The target is the antirestriction protein ArdR from Gammaproteobacteria, in a sequence that may be only one domain of it: MTNLSETLRTTARKWRNANQDHRGGVVLIWQGAVYGWKDSLRDASDESPGVYAVNETDHIFIAEGGDEYNGAKCWVAAVLEN
The binder is a nanobody, a single antibody domain, which starts as: QVQLVESGGGLVQAGGSLRLSCAASGFDFDIYAMYWYRQAPGKEREWVAAIQLRRGGTEYADSVKGRFTISRDNAKNTVYLQMNSLKPEDTAVYYCYVFVDDSYWGQGTQVTVSA

The two are predicted to dock like this:
């Protein structure tokens, strides 16, 4: 059974393999779908609370706080069960 | 089936403008990002612009910033590329692209910019 962290990393790696002109940064994932990429983990208020960001070394972050209208308040390391 | 169909290409003089369209179907049009790429003869395909369909965030290659604008109309499932101040170097086949469960490309539309 694949856990959430493995699913996020696999999704991000598949996207990066298909999008090698967007190296580094973070792959943005919402409800299992890649919806964007940013060159760094920045500007949490651009994103909805609860979206994930996965960097090139497979670290996972989540957009936390705020609301859908104002966007999230910050990025934090995601605490995911193994 | 994911389908992407580009249109709006053509021949234009340097300094002119064109608007490309990409009609999309087969996926939820407000979840993913969509992209424009281009490929000139003998060169590798290069990324041009991106838009996040849900919140409308945009991104551009340095070579087109200030001249090109990507936009979307979610009611029409269509993404646009407004190309202004065109240069001969912009001559290429322009492709629409989306990543859903895999990469999907349109057939391309030719843009030719004469000096």
């Amino acid at each position: 059974m694949t856990n959430l962290s493995e699913t996020l990393r696999t999704t991000a790696r598949k996207w990066r393999n298909a999008n090698q002109d967007h190296r580094g940064g973070v792959v943005l994932i919402w409800q299992g779908a890649v919806y964007g990429w940013k060159d760094s983990l920045r500007d949490a208020s651009d994103e909805s609370p609860g979206v994930y960001a996965v960097n090139e070394t497979d670290h996972i972050f989540i957009a936390e706080g705020g609301d859908e209208y104002n966007g999230a308040k910050c990025w934090v390391a995601a605490v995911l069960e193994n | 089936q994911v389908q992407l169909v580009e249109s709006g290409g053509g021949l234009v003089q340097a300094g002119g403008s064109l608007r490309l369209s990409c009609a999309a179907s087969g996926f939820d049009f407000d979840i993913y990002a969509m992209y424009w790429y281009r490929q000139a003869p003998g060169k590798e395909r290069e990324w041009v612009a991106a838009i996040q369909l849900r919140r409308g965030g945009t991104e551009y290659a340095d070579s087109v910033k200030g001249r090109f604008t990507i936009s979307r109309d979610n009611a029409k499932n269509t993404v646009y590329l407004q190309m202004n101040s065109l240069k001969p170097e912009d001559t290429a086949v322009y492709y629409c692209y989306v990543f859903v469960d895999d990469s999907y490309w349109g057939q391309g539309t030719q843009v030719t910019v004469s000096a």

Residues are numbered sequentially along each chain as shown, so binder numbers may differ from antibody numbering schemes. Both the complexes and the verdicts on binding come from computation; nothing here has been measured.

The site on the target combines three kinds of surface. Helical residues Thr11, Lys14, Trp15 and Ala18 form one part, with Ser45 and Asp46 in another helical stretch. Strand residues Trp30, Val51 and the run from Ala33 to Trp37 supply much of the rest. Loops add Asn19, Asp21, His22, Gln31, Glu47, Ser48, Tyr69, Asn70 and Gly71. The surface is therefore rich in aromatic rings, with charged and polar groups among them.

In the starting model, the binder's CDR1 places Tyr32 on target Ala33. In CDR2, Gln52 packs on target Tyr35, Glu59 on target Trp37, and Arg54 and Arg55 both form salt bridges with target Glu68. In CDR3, Phe99 packs on target Lys14, Trp15 and Ala18, while Tyr97 hydrogen-bonds to target Asn19. This design is the first template, and a variant replaces it only if it is predicted to bind better.

## Glu59Tyr

Does the substitution Glu59Tyr, in CDR2, make the binder stick better to the target?

No; it is predicted to make binding much worse, and the template stands. In the template, Glu59 packs on target Trp37. With tyrosine there, the model gives no dependable placement of the binder, so no new contact can be read. A likely reason is the loss of the acidic group, since tyrosine brings an aromatic ring but no negative charge.

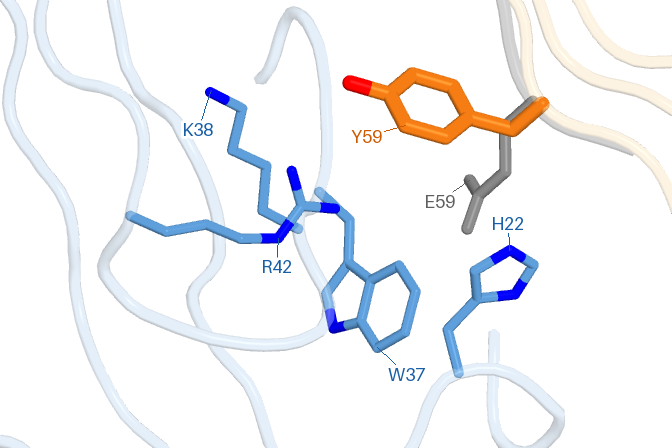
Close-up of Glu59Tyr laid onto the earlier design's pose, with the old side chain in gray, the new one in orange and target residues His22, Trp37, Lys38 and Arg42 in blue. Here and below, any dashes link polar atoms that lie close in one sampled model; the text follows the consensus of the predictions, so the two can differ.

## Glu59Pro

Is the Glu59Pro variant a stronger binder than the template?

No, it is predicted to be a far weaker one, and the template is kept. The same contact with target Trp37 is at stake. Proline is small, uncharged and rigid, and the modelled complex again loses a reliable arrangement. The missing negative charge may matter here too, although proline could also disturb the local backbone.

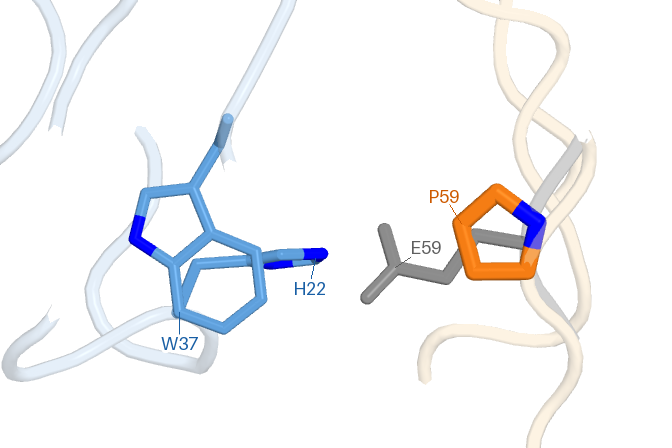
Close-up of Glu59Pro laid onto the earlier design's pose, with target residues His22 and Trp37.

## Gln52Glu

Is the Gln52Glu variant, also changed in CDR2, a gain or a loss for binding?

Seemingly a loss, and a large one by prediction; the template does not change. Gln52 packs on target Tyr35. Glutamate is almost the same size, yet the variant has no pose that can be trusted. As the main difference is a negative charge in place of a neutral amide, the charge is probably what this spot tolerates badly.

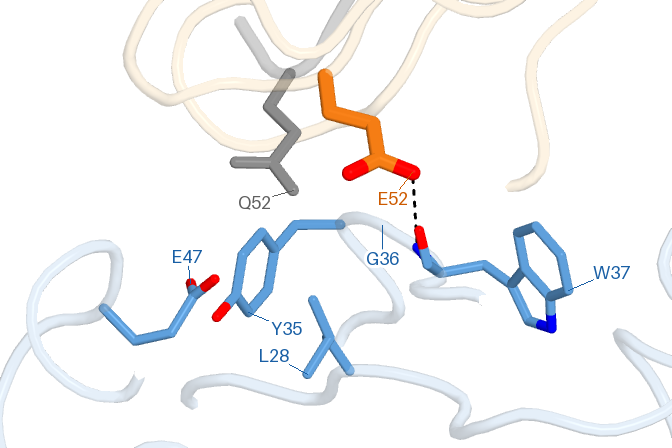
Close-up of Gln52Glu, with target residues Leu28, Tyr35, Gly36, Trp37 and Glu47.

## Glu59Phe

Estimate whether Glu59Phe improves, impairs or maintains binding.

It likely impairs it, with a large predicted drop, so the template carries on. Phenylalanine could in principle stack on target Trp37, where Glu59 packs, but the model does not settle on a convincing complex. Like tyrosine and proline at this position, phenylalanine lacks the acid, which fits the idea that the negative charge is useful.

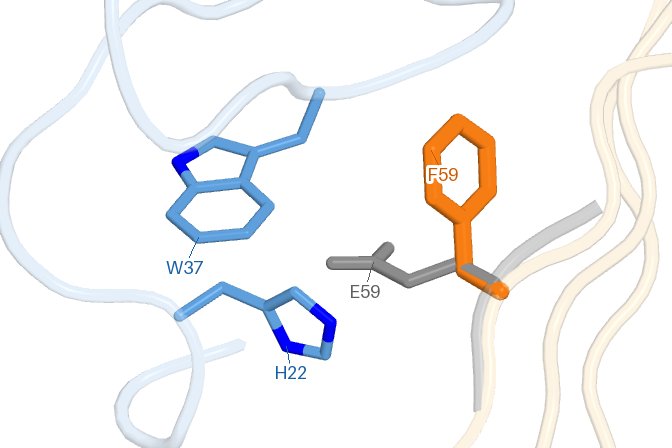
Close-up of Glu59Phe laid onto the earlier design's pose, with target residues His22 and Trp37.

## Phe99His

Sort Phe99His, a CDR3 substitution, into one of three bins: stronger binder, weaker binder or no change.

Weaker binder, by a wide predicted margin; the template remains in place. Phe99 packs on target Lys14, Trp15 and Ala18. Histidine keeps a ring, but a smaller and more polar one, and the binder's position becomes uncertain. The likely cost is greasy surface lost against the helix.

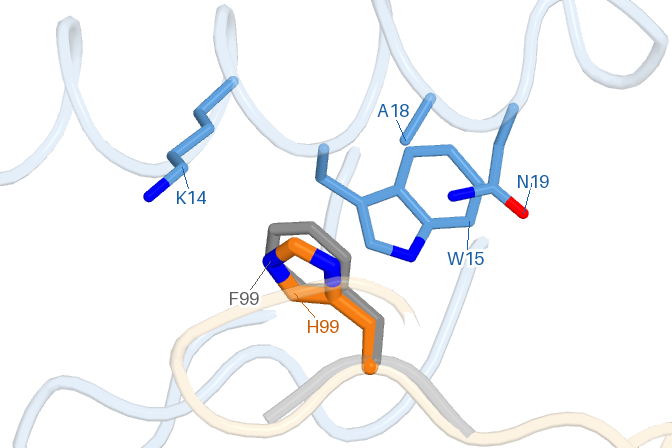
Close-up of Phe99His laid onto the earlier design's pose, with target residues Lys14, Trp15, Ala18 and Asn19.

## Gln52Lys

Does Gln52Lys make the binder stick better to the target?

No, the prediction is much worse binding, and the template is unchanged. Gln52 still packs on target Tyr35 in the template, whereas the lysine variant yields no firm pose. Glutamate at this position brought a negative charge and lysine brings a positive one, so a charge of either sign seems unwelcome.

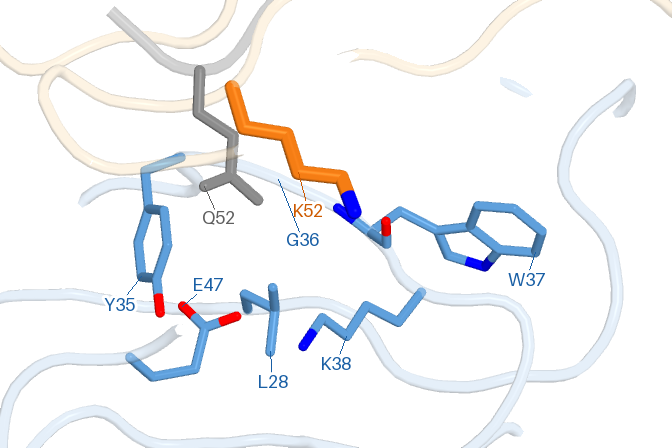
Close-up of Gln52Lys laid onto the earlier design's pose, with target residues Leu28, Tyr35, Gly36, Trp37, Lys38 and Glu47.

## Asp28Thr

Is the Asp28Thr variant, altered in CDR1, a stronger binder?

Yes, it is predicted to be stronger, and it becomes the new template. The contacts do not show why: neither Asp28 nor Thr28 holds a steady contact with the target. The substitution removes a negative charge and leaves a small polar side chain, but any link between that and the gain is unproven.

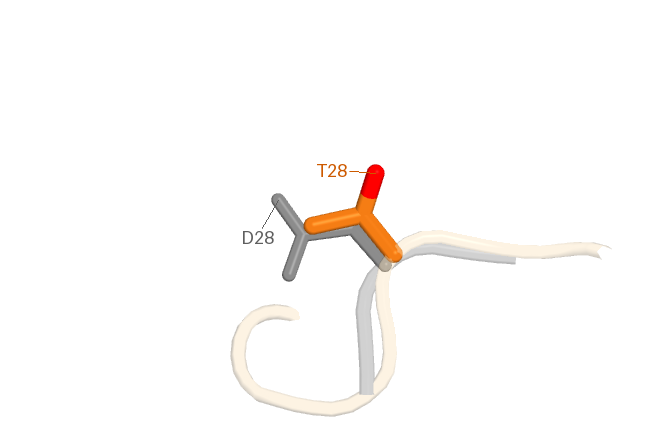
Close-up of Asp28Thr, where no target residue is close enough to be drawn.

## Tyr32Ile

Is the Tyr32Ile variant, another change in CDR1, a gain or a loss for binding?

Seemingly a loss, predicted to be large, so the Thr28 template is retained. Tyr32 packs on target Ala33. Isoleucine is hydrophobic but has neither the ring nor the hydroxyl, and the modelled binder no longer finds a secure position. The broad aromatic side chain is probably part of what makes tyrosine suitable.

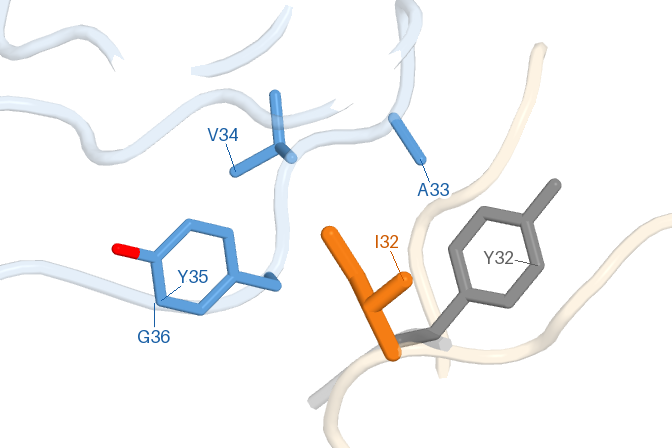
Close-up of Tyr32Ile laid onto the earlier design's pose, with target residues Ala33, Val34, Tyr35 and Gly36.

## Tyr32His

Estimate whether Tyr32His improves, impairs or maintains binding.

It likely impairs binding, though the predicted loss is less severe than for isoleucine; the template holds. Here the contact survives: His32 packs on target Ala33 just as Tyr32 does. Histidine's ring is smaller and more polar, which may make that packing less favorable, but the contact list alone does not account for the drop.

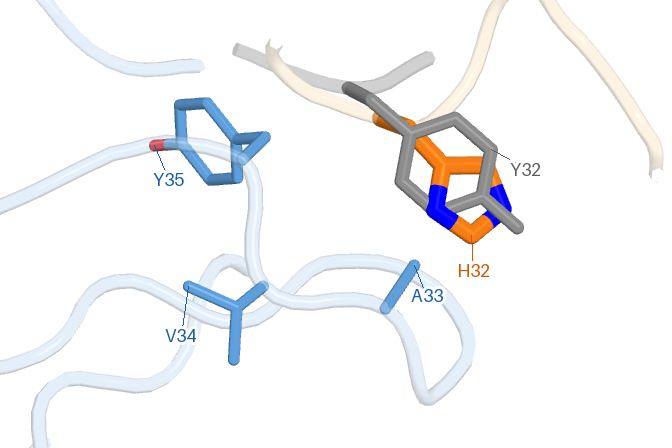
Close-up of Tyr32His, with target residues Ala33, Val34 and Tyr35.

## Tyr35Phe

Sort Tyr35Phe, in CDR1, into stronger binder, weaker binder or no change.

Weaker binder, with a large predicted loss, and the template is not replaced. The only chemical difference is the hydroxyl, which phenylalanine lacks. In the template, Tyr35 makes only a marginal contact with target Trp15, yet the variant's pose is unreliable. The hydroxyl may therefore matter, but so slight a contact does not explain so large an effect.

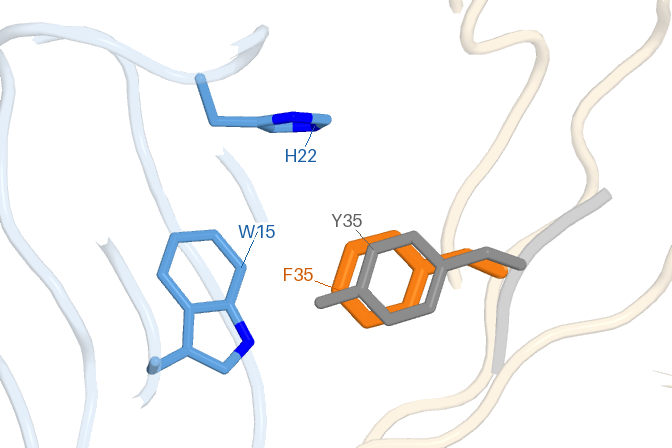
Close-up of Tyr35Phe, with target residues Trp15 and His22.

## Arg55Tyr

Does Arg55Tyr, in CDR2, make the binder stick better to the target?

No, binding is predicted to become much worse, and the template stays. Arg55 does polar work: its side chain hydrogen-bonds to the backbone of target Asp46 and Glu68 and forms a salt bridge with Glu68. Tyrosine cannot supply the positive charge, and the model offers no credible replacement interface. Losing that charge is the likeliest cause.

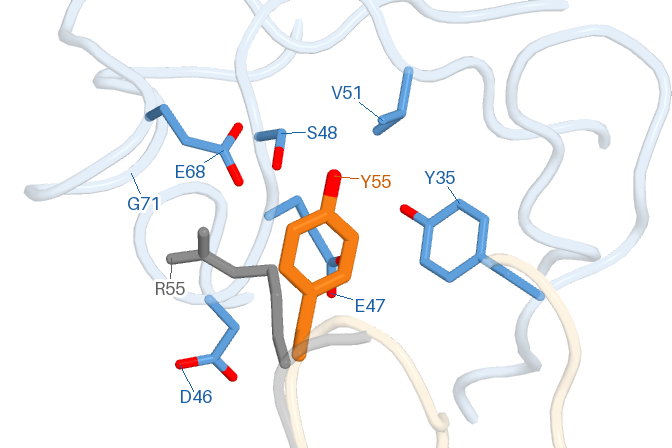
Close-up of Arg55Tyr laid onto the earlier design's pose, with target residues Tyr35, Asp46, Glu47, Ser48, Val51, Glu68 and Gly71.

## Arg54Phe

Is the Arg54Phe variant, changed next door in CDR2, a stronger binder?

Yes, it is predicted to be stronger, and it becomes the template. Arg54 packs on target Trp30 and forms a salt bridge with target Glu68. Phe54 gives up that salt bridge but packs on target Trp30, Tyr35, Glu47, Ser48 and Val51.

Other contacts shift as well. Binder Ala33 gains a backbone-to-backbone hydrogen bond with target Val34, binder Tyr35 gains a hydrogen bond to target Trp15, and binder Trp47 now packs on target Asp21. In exchange, Gln52 no longer packs on target Tyr35, and Arg55 loses its hydrogen bond to the Asp46 backbone and its salt bridge with Glu68. The broader hydrophobic packing of Phe54 plausibly outweighs these losses.

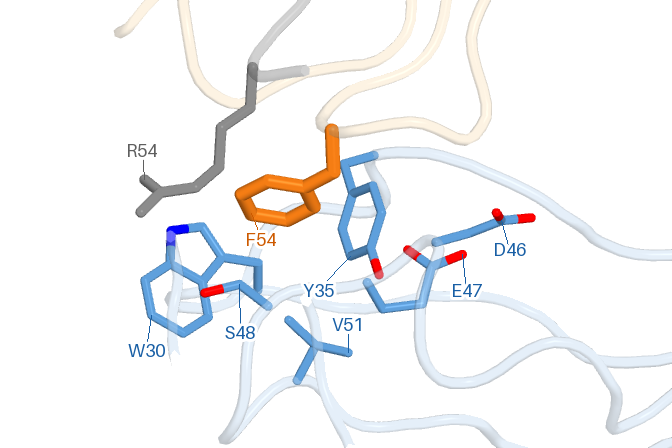
Close-up of Arg54Phe, with the old binder laid onto the new pose and target residues Trp30, Tyr35, Asp46, Glu47, Ser48 and Val51.

## Leu53Trp

Is the Leu53Trp variant, again in CDR2, a gain or a loss for binding?

Seemingly a loss, and a large one by prediction; the Phe54 template is kept. Leu53 packs on target Trp30 and Tyr35, and its backbone hydrogen-bonds to the backbone of Tyr35. Tryptophan is also hydrophobic but much bulkier, and the model cannot place the binder with confidence. Excess size is a reasonable explanation.

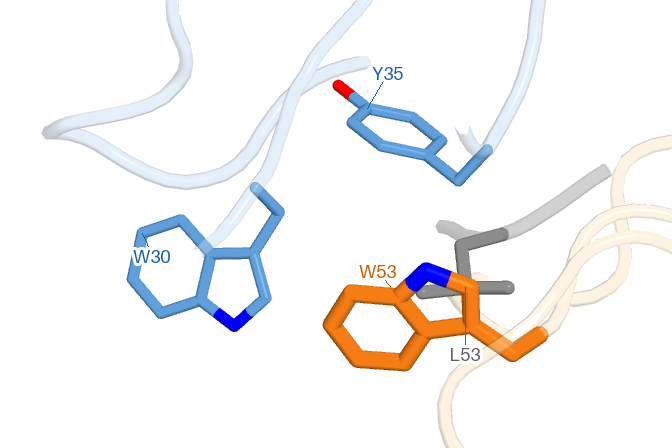
Close-up of Leu53Trp, with target residues Trp30 and Tyr35.

## Phe54Leu

Estimate whether Phe54Leu improves, impairs or maintains binding.

It likely impairs binding, by a large predicted amount, so Phe54 remains in the template. Phe54 packs on target Trp30, Tyr35, Glu47, Ser48 and Val51. Leucine is hydrophobic too, but smaller and not aromatic, and the complex loses its definite pose. Greasiness alone is apparently not enough here; the ring seems to count.

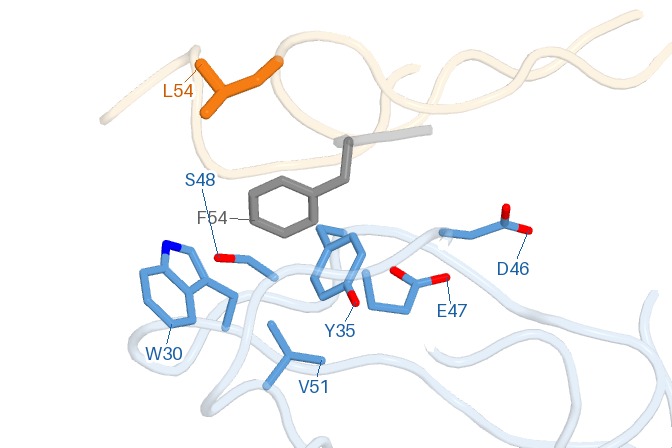
Close-up of Phe54Leu laid onto the earlier design's pose, with target residues Trp30, Tyr35, Asp46, Glu47, Ser48 and Val51.

## Arg55His

Sort Arg55His into stronger binder, weaker binder or no change.

Weaker binder, with a large predicted drop; the template is unaltered. In this template, Arg55 packs on target Asp46 and Asn70, its side chain hydrogen-bonds to the backbone of target Tyr69, and its own backbone pairs with that of Asp46. Histidine is shorter and usually carries little positive charge, and no trustworthy pose emerges. As with tyrosine, the loss of arginine's full charge may be to blame.

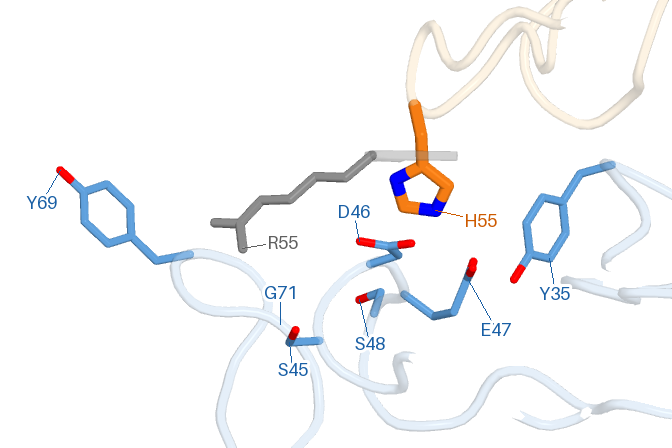
Close-up of Arg55His laid onto the earlier design's pose, with target residues Tyr35, Ser45, Asp46, Glu47, Ser48, Tyr69 and Gly71.

## Tyr32Arg

Does Tyr32Arg make the binder stick better to the target?

No, it is predicted to make binding much worse, and the template is carried forward as it was. Tyr32 packs on target Ala33, a small nonpolar residue. Arginine swaps the aromatic ring for a long, charged chain, and the predicted interface loses its definition. A charge facing this nonpolar contact is a plausible problem.

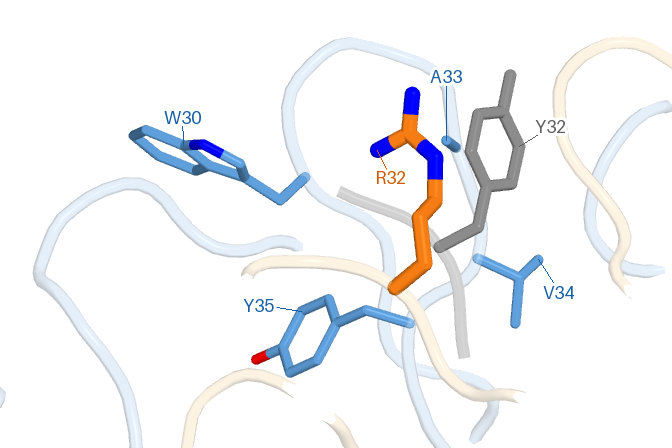
Close-up of Tyr32Arg, with target residues Trp30, Ala33, Val34 and Tyr35.

## Gln52Trp

Is the Gln52Trp variant a stronger binder?

Yes, it is predicted to be far stronger, and it becomes the new template. Gln52 now packs on target Gly36, and its side chain hydrogen-bonds to the backbone of target Trp37. Trp52 gives up that hydrogen bond and packs on target His22, Gly36 and Trp37.

Elsewhere, Phe99 adds packing on target Val34, while binder Tyr37 loses its hydrogen bonds to target Asn19 and Asp21. The large, uncharged aromatic surface of Trp52 probably more than repays the lost polar contacts, in keeping with the poor results for charged residues at this position.

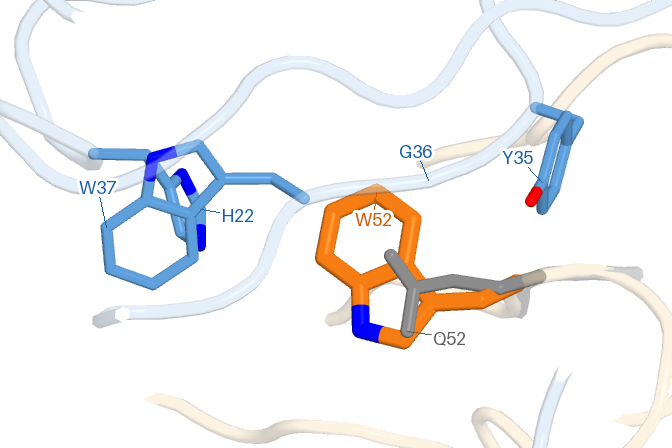
Close-up of Gln52Trp, with target residues His22, Tyr35, Gly36 and Trp37.

## Phe99Trp

Is the Phe99Trp variant a gain or a loss for binding?

Seemingly a loss, predicted to be large, and the Trp52 template is kept. Phe99 packs on target Lys14, Trp15, Ala18 and Val34. Trp99 keeps the first three contacts but loses Val34. The larger ring system may fit less well, though one lost contact seems a thin explanation for so big a drop.

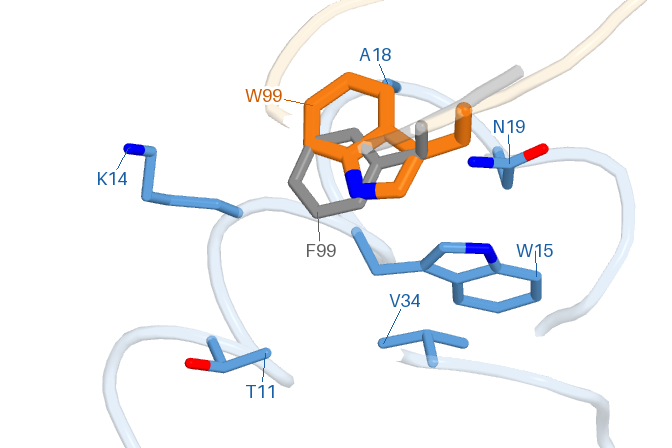
Close-up of Phe99Trp, with target residues Thr11, Lys14, Trp15, Ala18, Asn19 and Val34.

## The resulting design

The best design overall carries Asp28Thr, Arg54Phe and Gln52Trp together, and is predicted to bind far better than the starting nanobody: QVQLVESGGGLVQAGGSLRLSCAASGFTFDIYAMYWYRQAPGKEREWVAAIWLFRGGTEYADSVKGRFTISRDNAKNTVYLQMNSLKPEDTAVYYCYVFVDDSYWGQGTQVTVSA

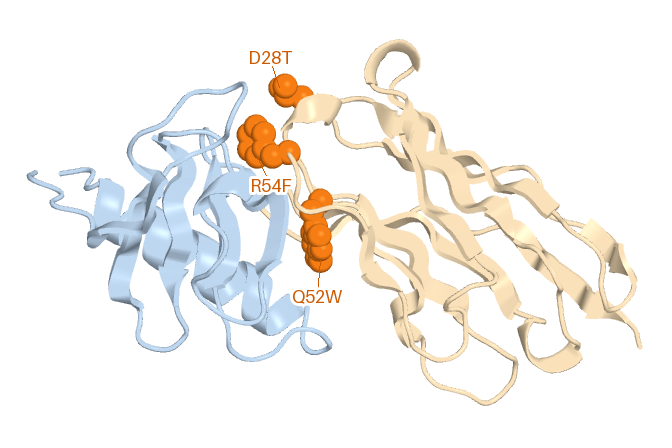
The whole final complex, with the target in pale blue, the binder in pale orange and the side chains that differ from the start as orange spheres.

## What this target wants from a binder

The predictions favor broad, uncharged aromatic surface from CDR2 against the target's strands. Position 54 favors phenylalanine, which covers target Trp30, Tyr35, Ser48 and Val51 in the final model; leucine falls short. Position 52 favors tryptophan over target His22, Gly36 and Trp37, while both acidic and basic side chains do badly. Bulk is not welcome everywhere, however: between these two, leucine at 53 is preferred to tryptophan.

Polar anchors matter as well. Arginine is favored at 55, where in the final model its side chain hydrogen-bonds to the backbone of target Ser45 and Tyr69; tyrosine and histidine both fail there. Glutamate is favored at 59, where it ends up hydrogen-bonded to target His22, and none of its uncharged replacements succeeds.

In CDR1, tyrosine is the best choice tried at 32, against target Ala33. It is also favored at 35, where the final model shows a hydrogen bond to target Trp15 that phenylalanine could not make through its side chain. In CDR3, phenylalanine at 99 suits the patch formed by target Lys14, Trp15, Ala18 and Val34 better than histidine or tryptophan. Tyr97 and Asp101 also contact the target, at Asn19 and Lys14, but no substitution tests them.

Threonine at 28 is favored over aspartate for reasons the contacts leave open. Overall, the predictions advise against putting charge at 52, removing it from 55 or 59, or assuming that a larger ring always helps.